# Mutating a minibinder against ribosomal protein eL30

The target is eukaryotic large ribosomal subunit protein eL30.

Target sequence: MVAAKKTKKSLESINSRLQLVMKSGKYVLGYKQTLKMIRQGKAKLVILANNCPALRKSEIEYYAMLAKTGVHHYSGNNIELGTVCGKYYRVCTLAIIDPGDSDIIRSMPEQTGEK

Starting binder: GEDDEAFLDELEARRQEPGEQAFAEMMLELIERFPELPEEFARVFRQMERRSPPEPPTPAQQERYNAMLDRMLEELERNGHAEFARRFRDRFDQ

In silico complex, binder last:
């Protein structure tokens, strides 16, 4: 929990990039739809809330590894992730299919393969 | 049954749509399918649908509406629809 509450500019940057995906891109919400998109090779990036159950997190990570899909562990909980996505309900898992105008995939420090 | 799965498929597809009105419509469809649910829930979502709000929800609003959804599912469990509530949660809480 390095960024316990928020990483100042990082969180604001990813939140804005997510909002742009919601406006201009394509995505799916929820564990089942996310797995479906991963298995079909359509998921470009998967976002997991910080309170995603460990079993679900492990399953997503496993299938994402097989499909070579990046996984980002969002620093906020499912309520905060849902809010950033502009939804009236909590979002624990989502998959980005097409980032649209957003550079969210390129902008991920962990996503770019930092070792 | 199979009717429940088709209904849940429709709700999940609506969940993927952009905008706040999709959420209100989803909740109203749930209430229409299960008349055991208190009218109080319908009043909230009809008001939400009419306002045409331009703004995304705040965390407090989101928490309020999630609590209401949880209450609706608990009511369904108590009124003989526990299998449907379990299937709903399997699709929407993960």
């Amino acid at each position: 929990m390095v960024a316990a509450k928020k990483t100042k500019k990082s969180l604001e940057s990813i939140n804005s990039r997510l909002q742009l995906v919601m406006k201009s891109g394509k995505y799916v919400l929820g564990y089942k739809q996310t797995l479906k998109m991963i298995r079909q090779g359509k998921a470009k990036l998967v976002i997991l809330a910080n309170n995603c159950p460990a079993l679900r997190k492990s399953e997503i990570e496993y299938y994402a590894m097989l499909a070579k899909t990046g996984v980002h562990h969002y620093s906020g909980n499912n309520i905060e992730l849902g809010t950033v996505c502009g939804k009236y309900y909590r979002v624990c898992t989502l998959a980005i299919i097409d980032p649209g105008d957003s550079d969210i995939i390129r902008s991920m420090p962990e996503q770019t393969g930092e070792k | 049954g199979e009717d429940d799965e088709a209904f849940l498929d429709e709700l999940e597809a609506r969940r993927q749509e952009p905008g706040e009105q999709a959420f209100a419509e989803m909740m109203l469809e749930l209430i229409e399918r299960f008349p055991e649910l208190p009218e109080e829930f319908a009043r909230v979502f009809r008001q939400m649908e009419r306002r045409s709000p331009p703004e995304p929800p705040t965390p407090a609003q989101q928490e309020r509406y999630n609590a209401m959804l949880d209450r609706m599912l608990e009511e369904l469990e108590r009124n003989g629809h526990a299998e449907f509530a379990r299937r709903f949660r399997d699709r929407f809480d993960q």

All structures and effects here are computed rather than measured, with designs compared by their predicted interfaces.

## N66→V

The starting binder is our first reference. Its N66, in helix 4, rests against target Y89 and R90 and hydrogen-bonds to R90's backbone and side chain. Valine is expected to leave affinity about the same, so the reference stays. V66 touches both residues without the hydrogen bonds, suggesting that those bonds add little here.

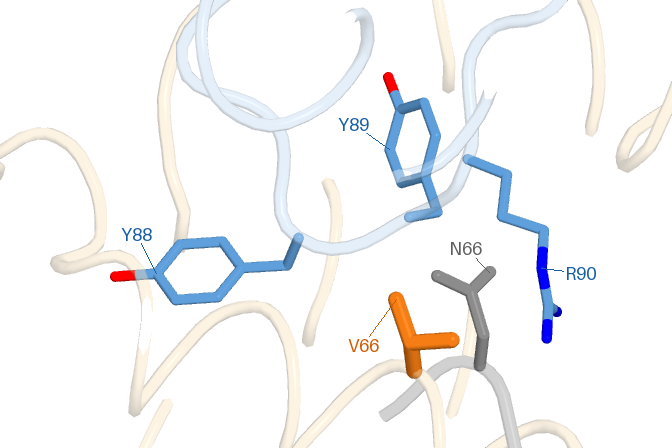
N66→V, with the old side chain gray, the new one orange and target Y88, Y89 and R90 blue. In every panel, a dashed line is a polar contact in that particular model; the description keeps to bonds found in a majority of the models.

## D70→H

One turn along the helix, binder D70 forms a salt bridge with target R90. Predicted affinity hardly moves with histidine, and D70 stays. H70 only grazes R90, but binder D93 switches its own salt bridge from R90 to target R56, which may compensate.

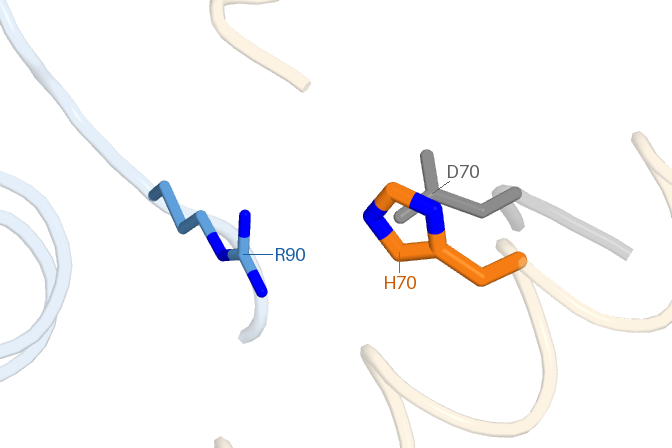
D70→H beside target R90.

## P57→R

Binder P57 lies in a loop, against target G86, K87 and Y88. Arginine is expected to reduce affinity and is dropped. The model cannot place this design reliably, so contacts offer no explanation, though proline's rigidity may matter.

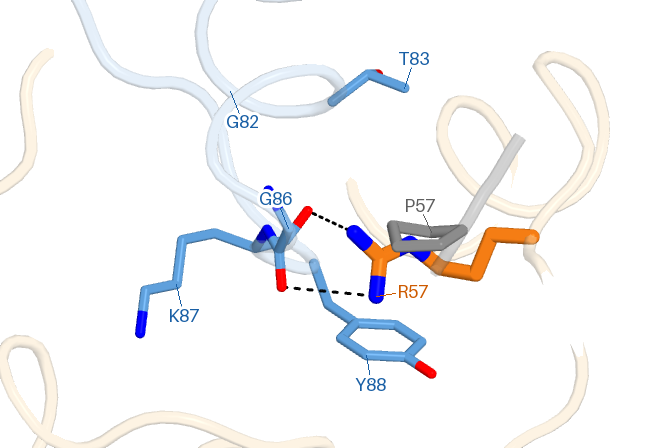
P57→R with target T83, G86, K87 and Y88.

## E20→N

In another binder loop, E20 leans on target Y88. Asparagine is expected to enhance affinity, making this design the reference. N20 keeps that contact and adds hydrogen bonds to the backbone of target G86 and Y88. Its short amide, which both donates and accepts hydrogen bonds, seems well matched to this target loop.

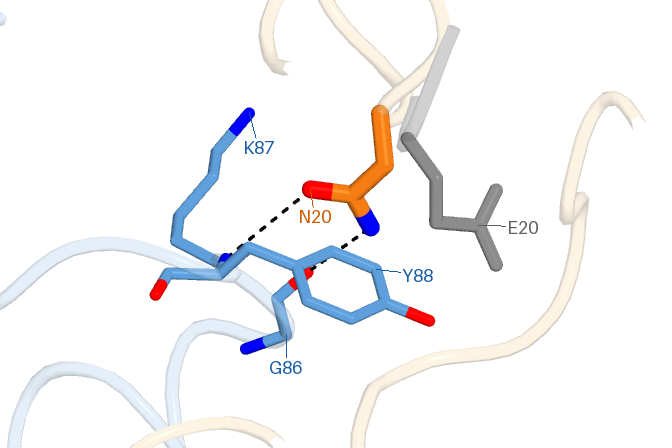
E20→N with target G86, K87 and Y88.

## N20→D

This mutation swaps the binder amide bonded to target G86 and Y88 for a similarly sized carboxylate. Predicted affinity falls, so N20 stays. D20 loses both bonds and scarcely reaches Y88, probably because its charged side chain cannot donate hydrogen bonds to backbone carbonyls.

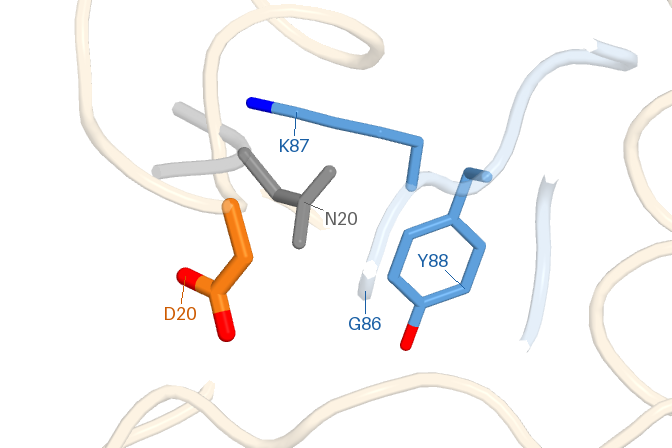
N20→D with target G86, K87 and Y88.

## F23→Q

Binder F23, in helix 2, sits against target Y88 and Y89. Glutamine is expected to reduce affinity and is not kept. Q23 touches both tyrosines and target K87, and even bonds to Y88's backbone, while binder R15 loses target L29. Burying a polar group beside aromatic rings may cost more than the new bond repays.

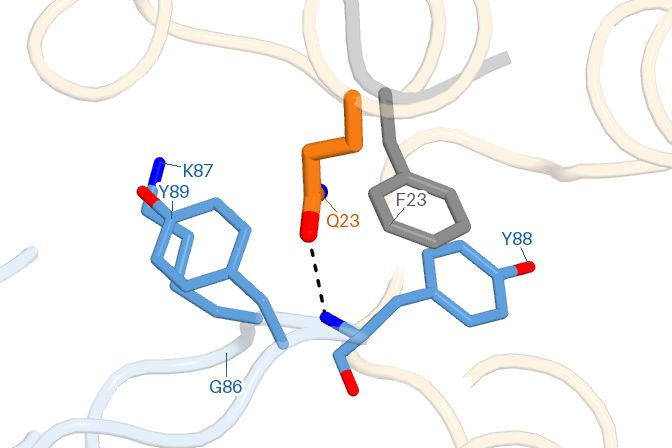
F23→Q with target G86 through Y89.

## E17→N

Binder loop residue E17 hydrogen-bonds through its backbone to target K87. With asparagine, a large loss of affinity is expected, and the reference holds. The binder shifts, leaving N17 only brushing target G25, K26 and Y27, while binder R15 loses its hold on target L29 and Y89. E17 may help position this stretch, though a backbone bond does not explain why its side chain matters.

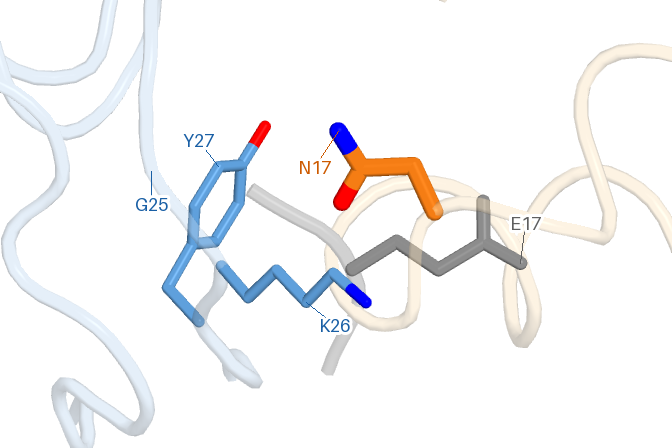
E17→N near target G25, K26 and Y27, with the old binder overlaid on the new pose.

## N20→T

Threonine now replaces binder N20, which bonds to the backbone of target G86 and Y88. This is expected to reduce affinity sharply, so N20 remains. T20 still touches Y88 but makes neither bond. Being polar is apparently not enough, as the shorter, branched side chain probably lacks the amide's reach.

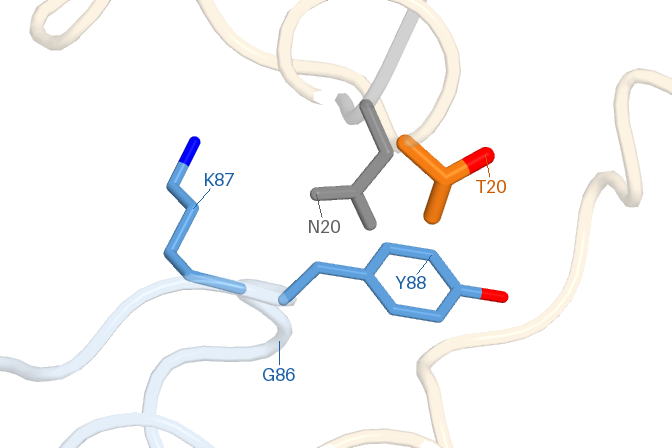
N20→T with target G86, K87 and Y88.

## F23→V/M48→V/Q62→S

Binder F23 contacts target Y88 and Y89, and M48, in helix 3, contacts Y88. Binder Q62, in helix 4, touches target I79 and Y88 and bonds to the backbone of I79, K87 and Y89. Together, the three mutations are expected to enhance affinity, and all enter the reference.

V23 keeps Y89, V48 keeps Y88, and S62 trades the glutamine's contacts for a hydrogen bond to target T83. Binder Y65 also gains Y89. Smaller side chains may let the target tyrosines settle in better, but no single mutation can take the credit.

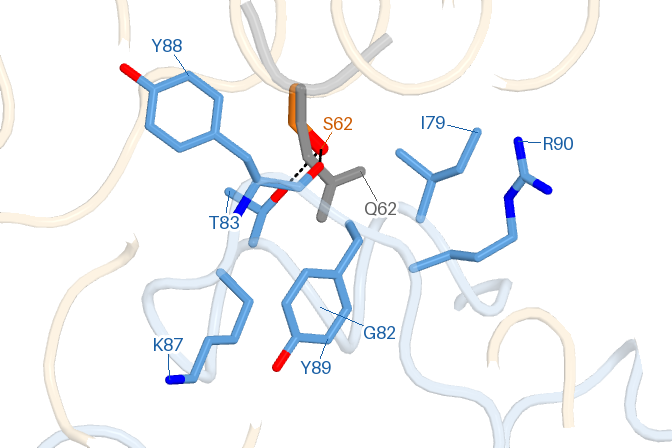
Q62→S with target I79, T83 and K87 through R90.

## P59→L

Binder P59, early in helix 4, touches target T83. Leucine raises predicted affinity and is carried forward. L59 lies against target E80, and binder N66 gains target I79. The longer nonpolar side chain may improve the fit along this target helix.

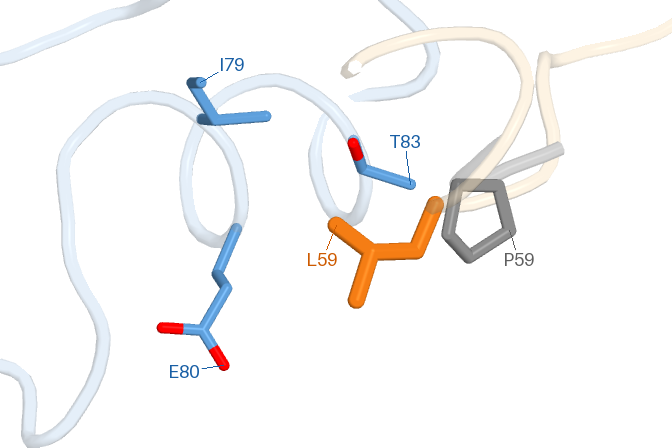
P59→L with target I79, E80 and T83.

## Y65→F

Binder Y65, in helix 4, nestles against target Y88 and Y89. Removing its hydroxyl is expected to make little difference to affinity, and the reference is unchanged. F65 keeps only Y88, while binder Q61 also picks up Y88. The hydroxyl appears dispensable.

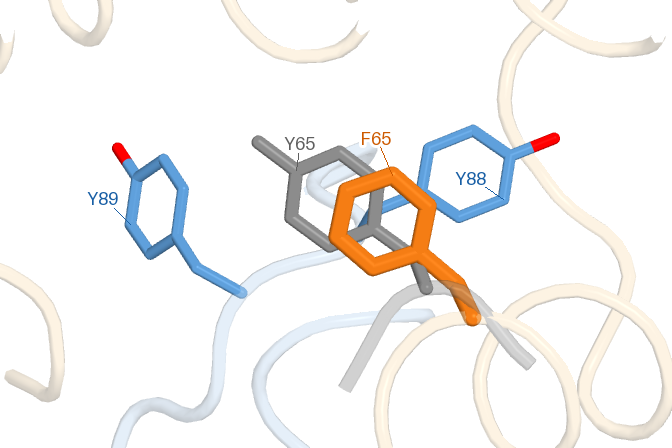
Y65→F with target Y88 and Y89.

## Q16→H/N20→S/L59→A

Binder Q16, in helix 1, touches target L29 and bonds to its backbone. Binder N20 grips the target's G86–Y88 loop, and binder L59 meets target E80. The combination is expected to reduce affinity greatly and is discarded.

H16 preserves the L29 interactions and adds target V28, but S20 loses the bonds to the target backbone, and A59 only skims target T83. Those losses are plausible causes, although this design does not separate them.

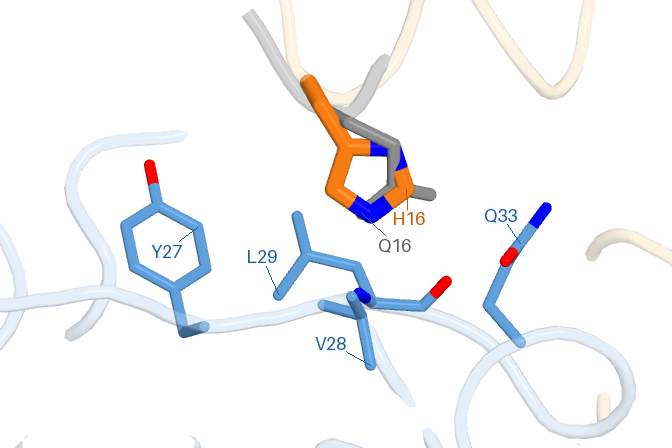
Q16→H with target Y27, V28, L29 and Q33.

## P56→R

Binder loop residue P56 makes only glancing contact with target G86. A gain in affinity is expected from arginine, which joins the reference. It lies against target Q19 and G86, while binder P57 gains target T83 and binder D90 forms a salt bridge with the target's own R56. The long side chain probably helps by reaching surface that proline cannot.

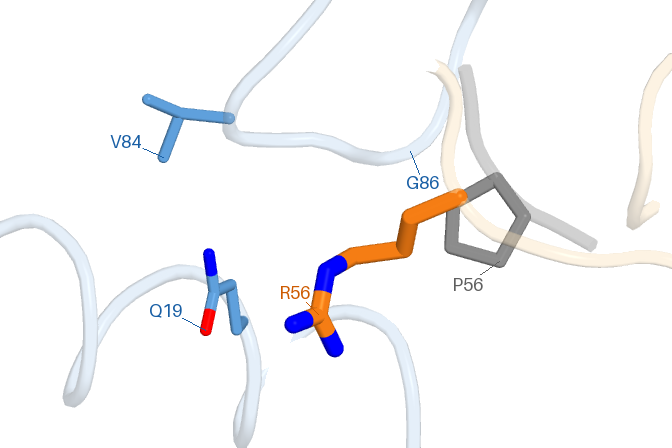
P56→R with target Q19, V84 and G86.

## E55→L

Next door in the binder loop, E55 hardly contacts target Y88. Predicted affinity drops steeply with leucine, so E55 stays. L55 finds no lasting partner, binder R15 loses target L29, and the bridge from binder D90 to target R56 disappears. Local contacts do not explain so large an effect; a change in loop shape or charge might.

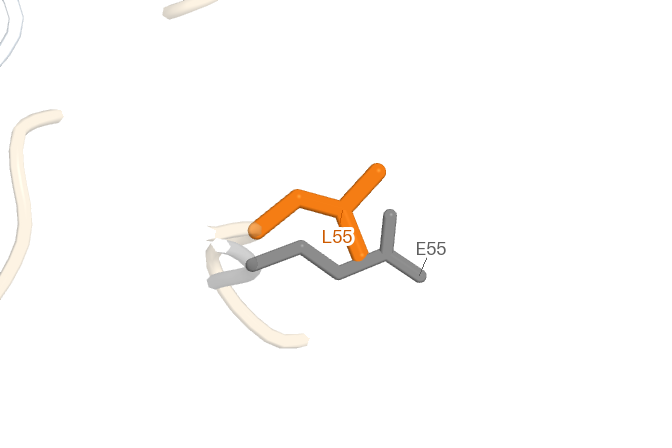
E55→L, with no target residue close enough to draw.

## E63→K/N66→E/Q94→R

In binder helix 4, E63 grazes target I79, while N66 touches target I79, Y89 and R90 and hydrogen-bonds to Y88 and R90. The binder's last residue, Q94, shares a backbone hydrogen bond with target Y31 and touches target P53 and R56. This design is expected to have much lower affinity and is set aside.

K63 remains peripheral, and E66 gains a salt bridge to R90 but loses I79 and Y88. R94 gives up the glutamine's contacts and sits near the similarly positive R90. Repulsion may contribute, but the effect belongs to the whole trio.

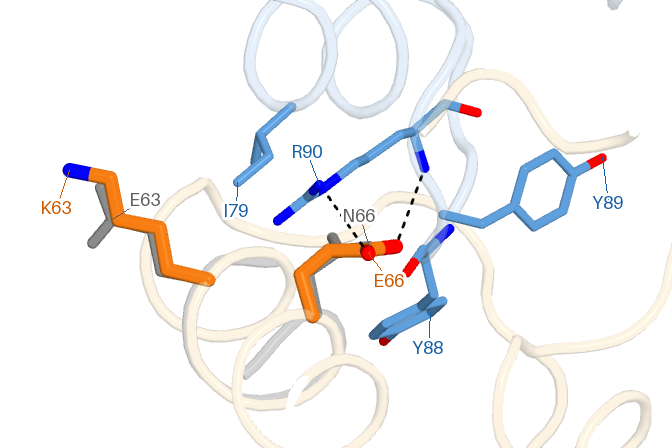
E63→K/N66→E with target I79, Y88, Y89 and R90.

## D93→Y

Binder D93, in helix 5, forms a salt bridge with target R90. Tyrosine is expected to reduce affinity and is not adopted. Y93 touches and hydrogen-bonds to R90, but a neutral ring may be a poor substitute for the charge pair. Binder R15 and P57 also lose contacts.

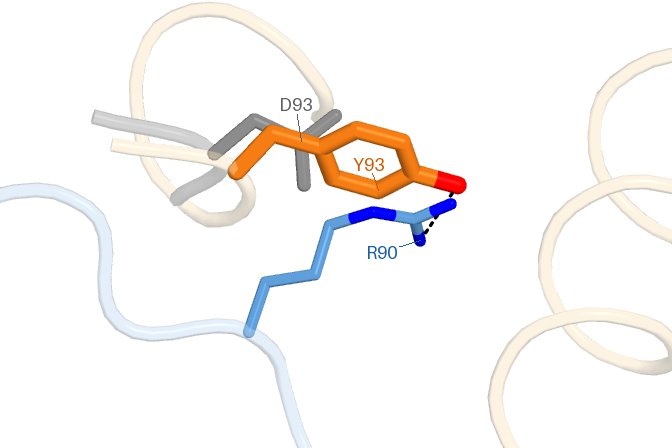
D93→Y beside target R90.

## Y65→F with binder R56 in place

Binder Y65 still contacts target Y88 and Y89 in the reference that now carries P56→R. Phenylalanine again leaves predicted affinity essentially unchanged, and Y65 stays. This time F65 keeps both tyrosines, supporting the idea that the ring is sufficient.

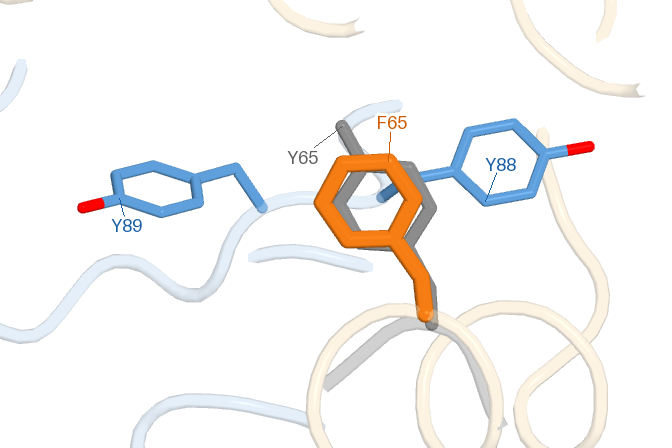
Y65→F beside target Y88 and Y89.

## What eL30 wants from a binder

The best design carries E20→N/F23→V/M48→V/P56→R/P59→L/Q62→S, and its predicted affinity is far above that of the starting binder.

Final binder: GEDDEAFLDELEARRQEPGNQAVAEMMLELIERFPELPEEFARVFRQVERRSPPERPTLAQSERYNAMLDRMLEELERNGHAEFARRFRDRFDQ

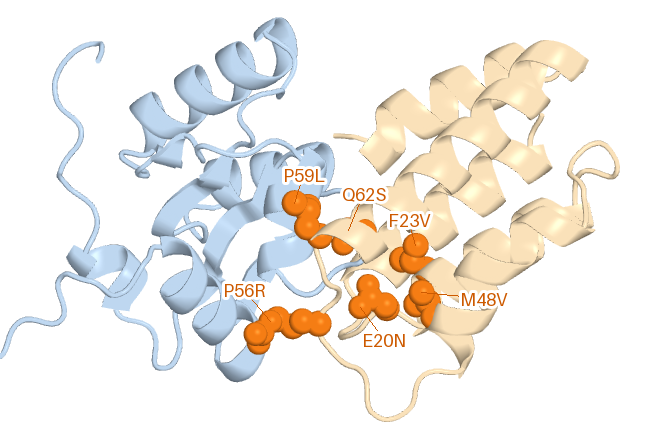
The final complex, with the target pale blue, the binder pale orange and the mutated side chains as orange spheres.

The predictions favor a binder that wraps the target loop from G86 to R90. The clearest preference is asparagine at binder position 20, bonding to that loop's backbone; glutamate, aspartate and threonine all fare worse. Around target Y88 and Y89, they favor nonpolar surfaces: binder P57, an aromatic ring at 65, and V23 and V48, whose benefit is seen only together with S62. At the edges, binder L59 and R56 reach target E80 and Q19, while binder R15 and Q16 hold target L29.

Near target R90, aspartate is favored over tyrosine at binder position 93, whereas positions 66 and 70 each tolerate losing a polar interaction. The predictions argue against glutamine at binder position 23 and, more tentatively, a positive charge at 94. They also favor keeping binder E17 and E55, where the replacements tried are very costly even though the original side chains make little contact with the target.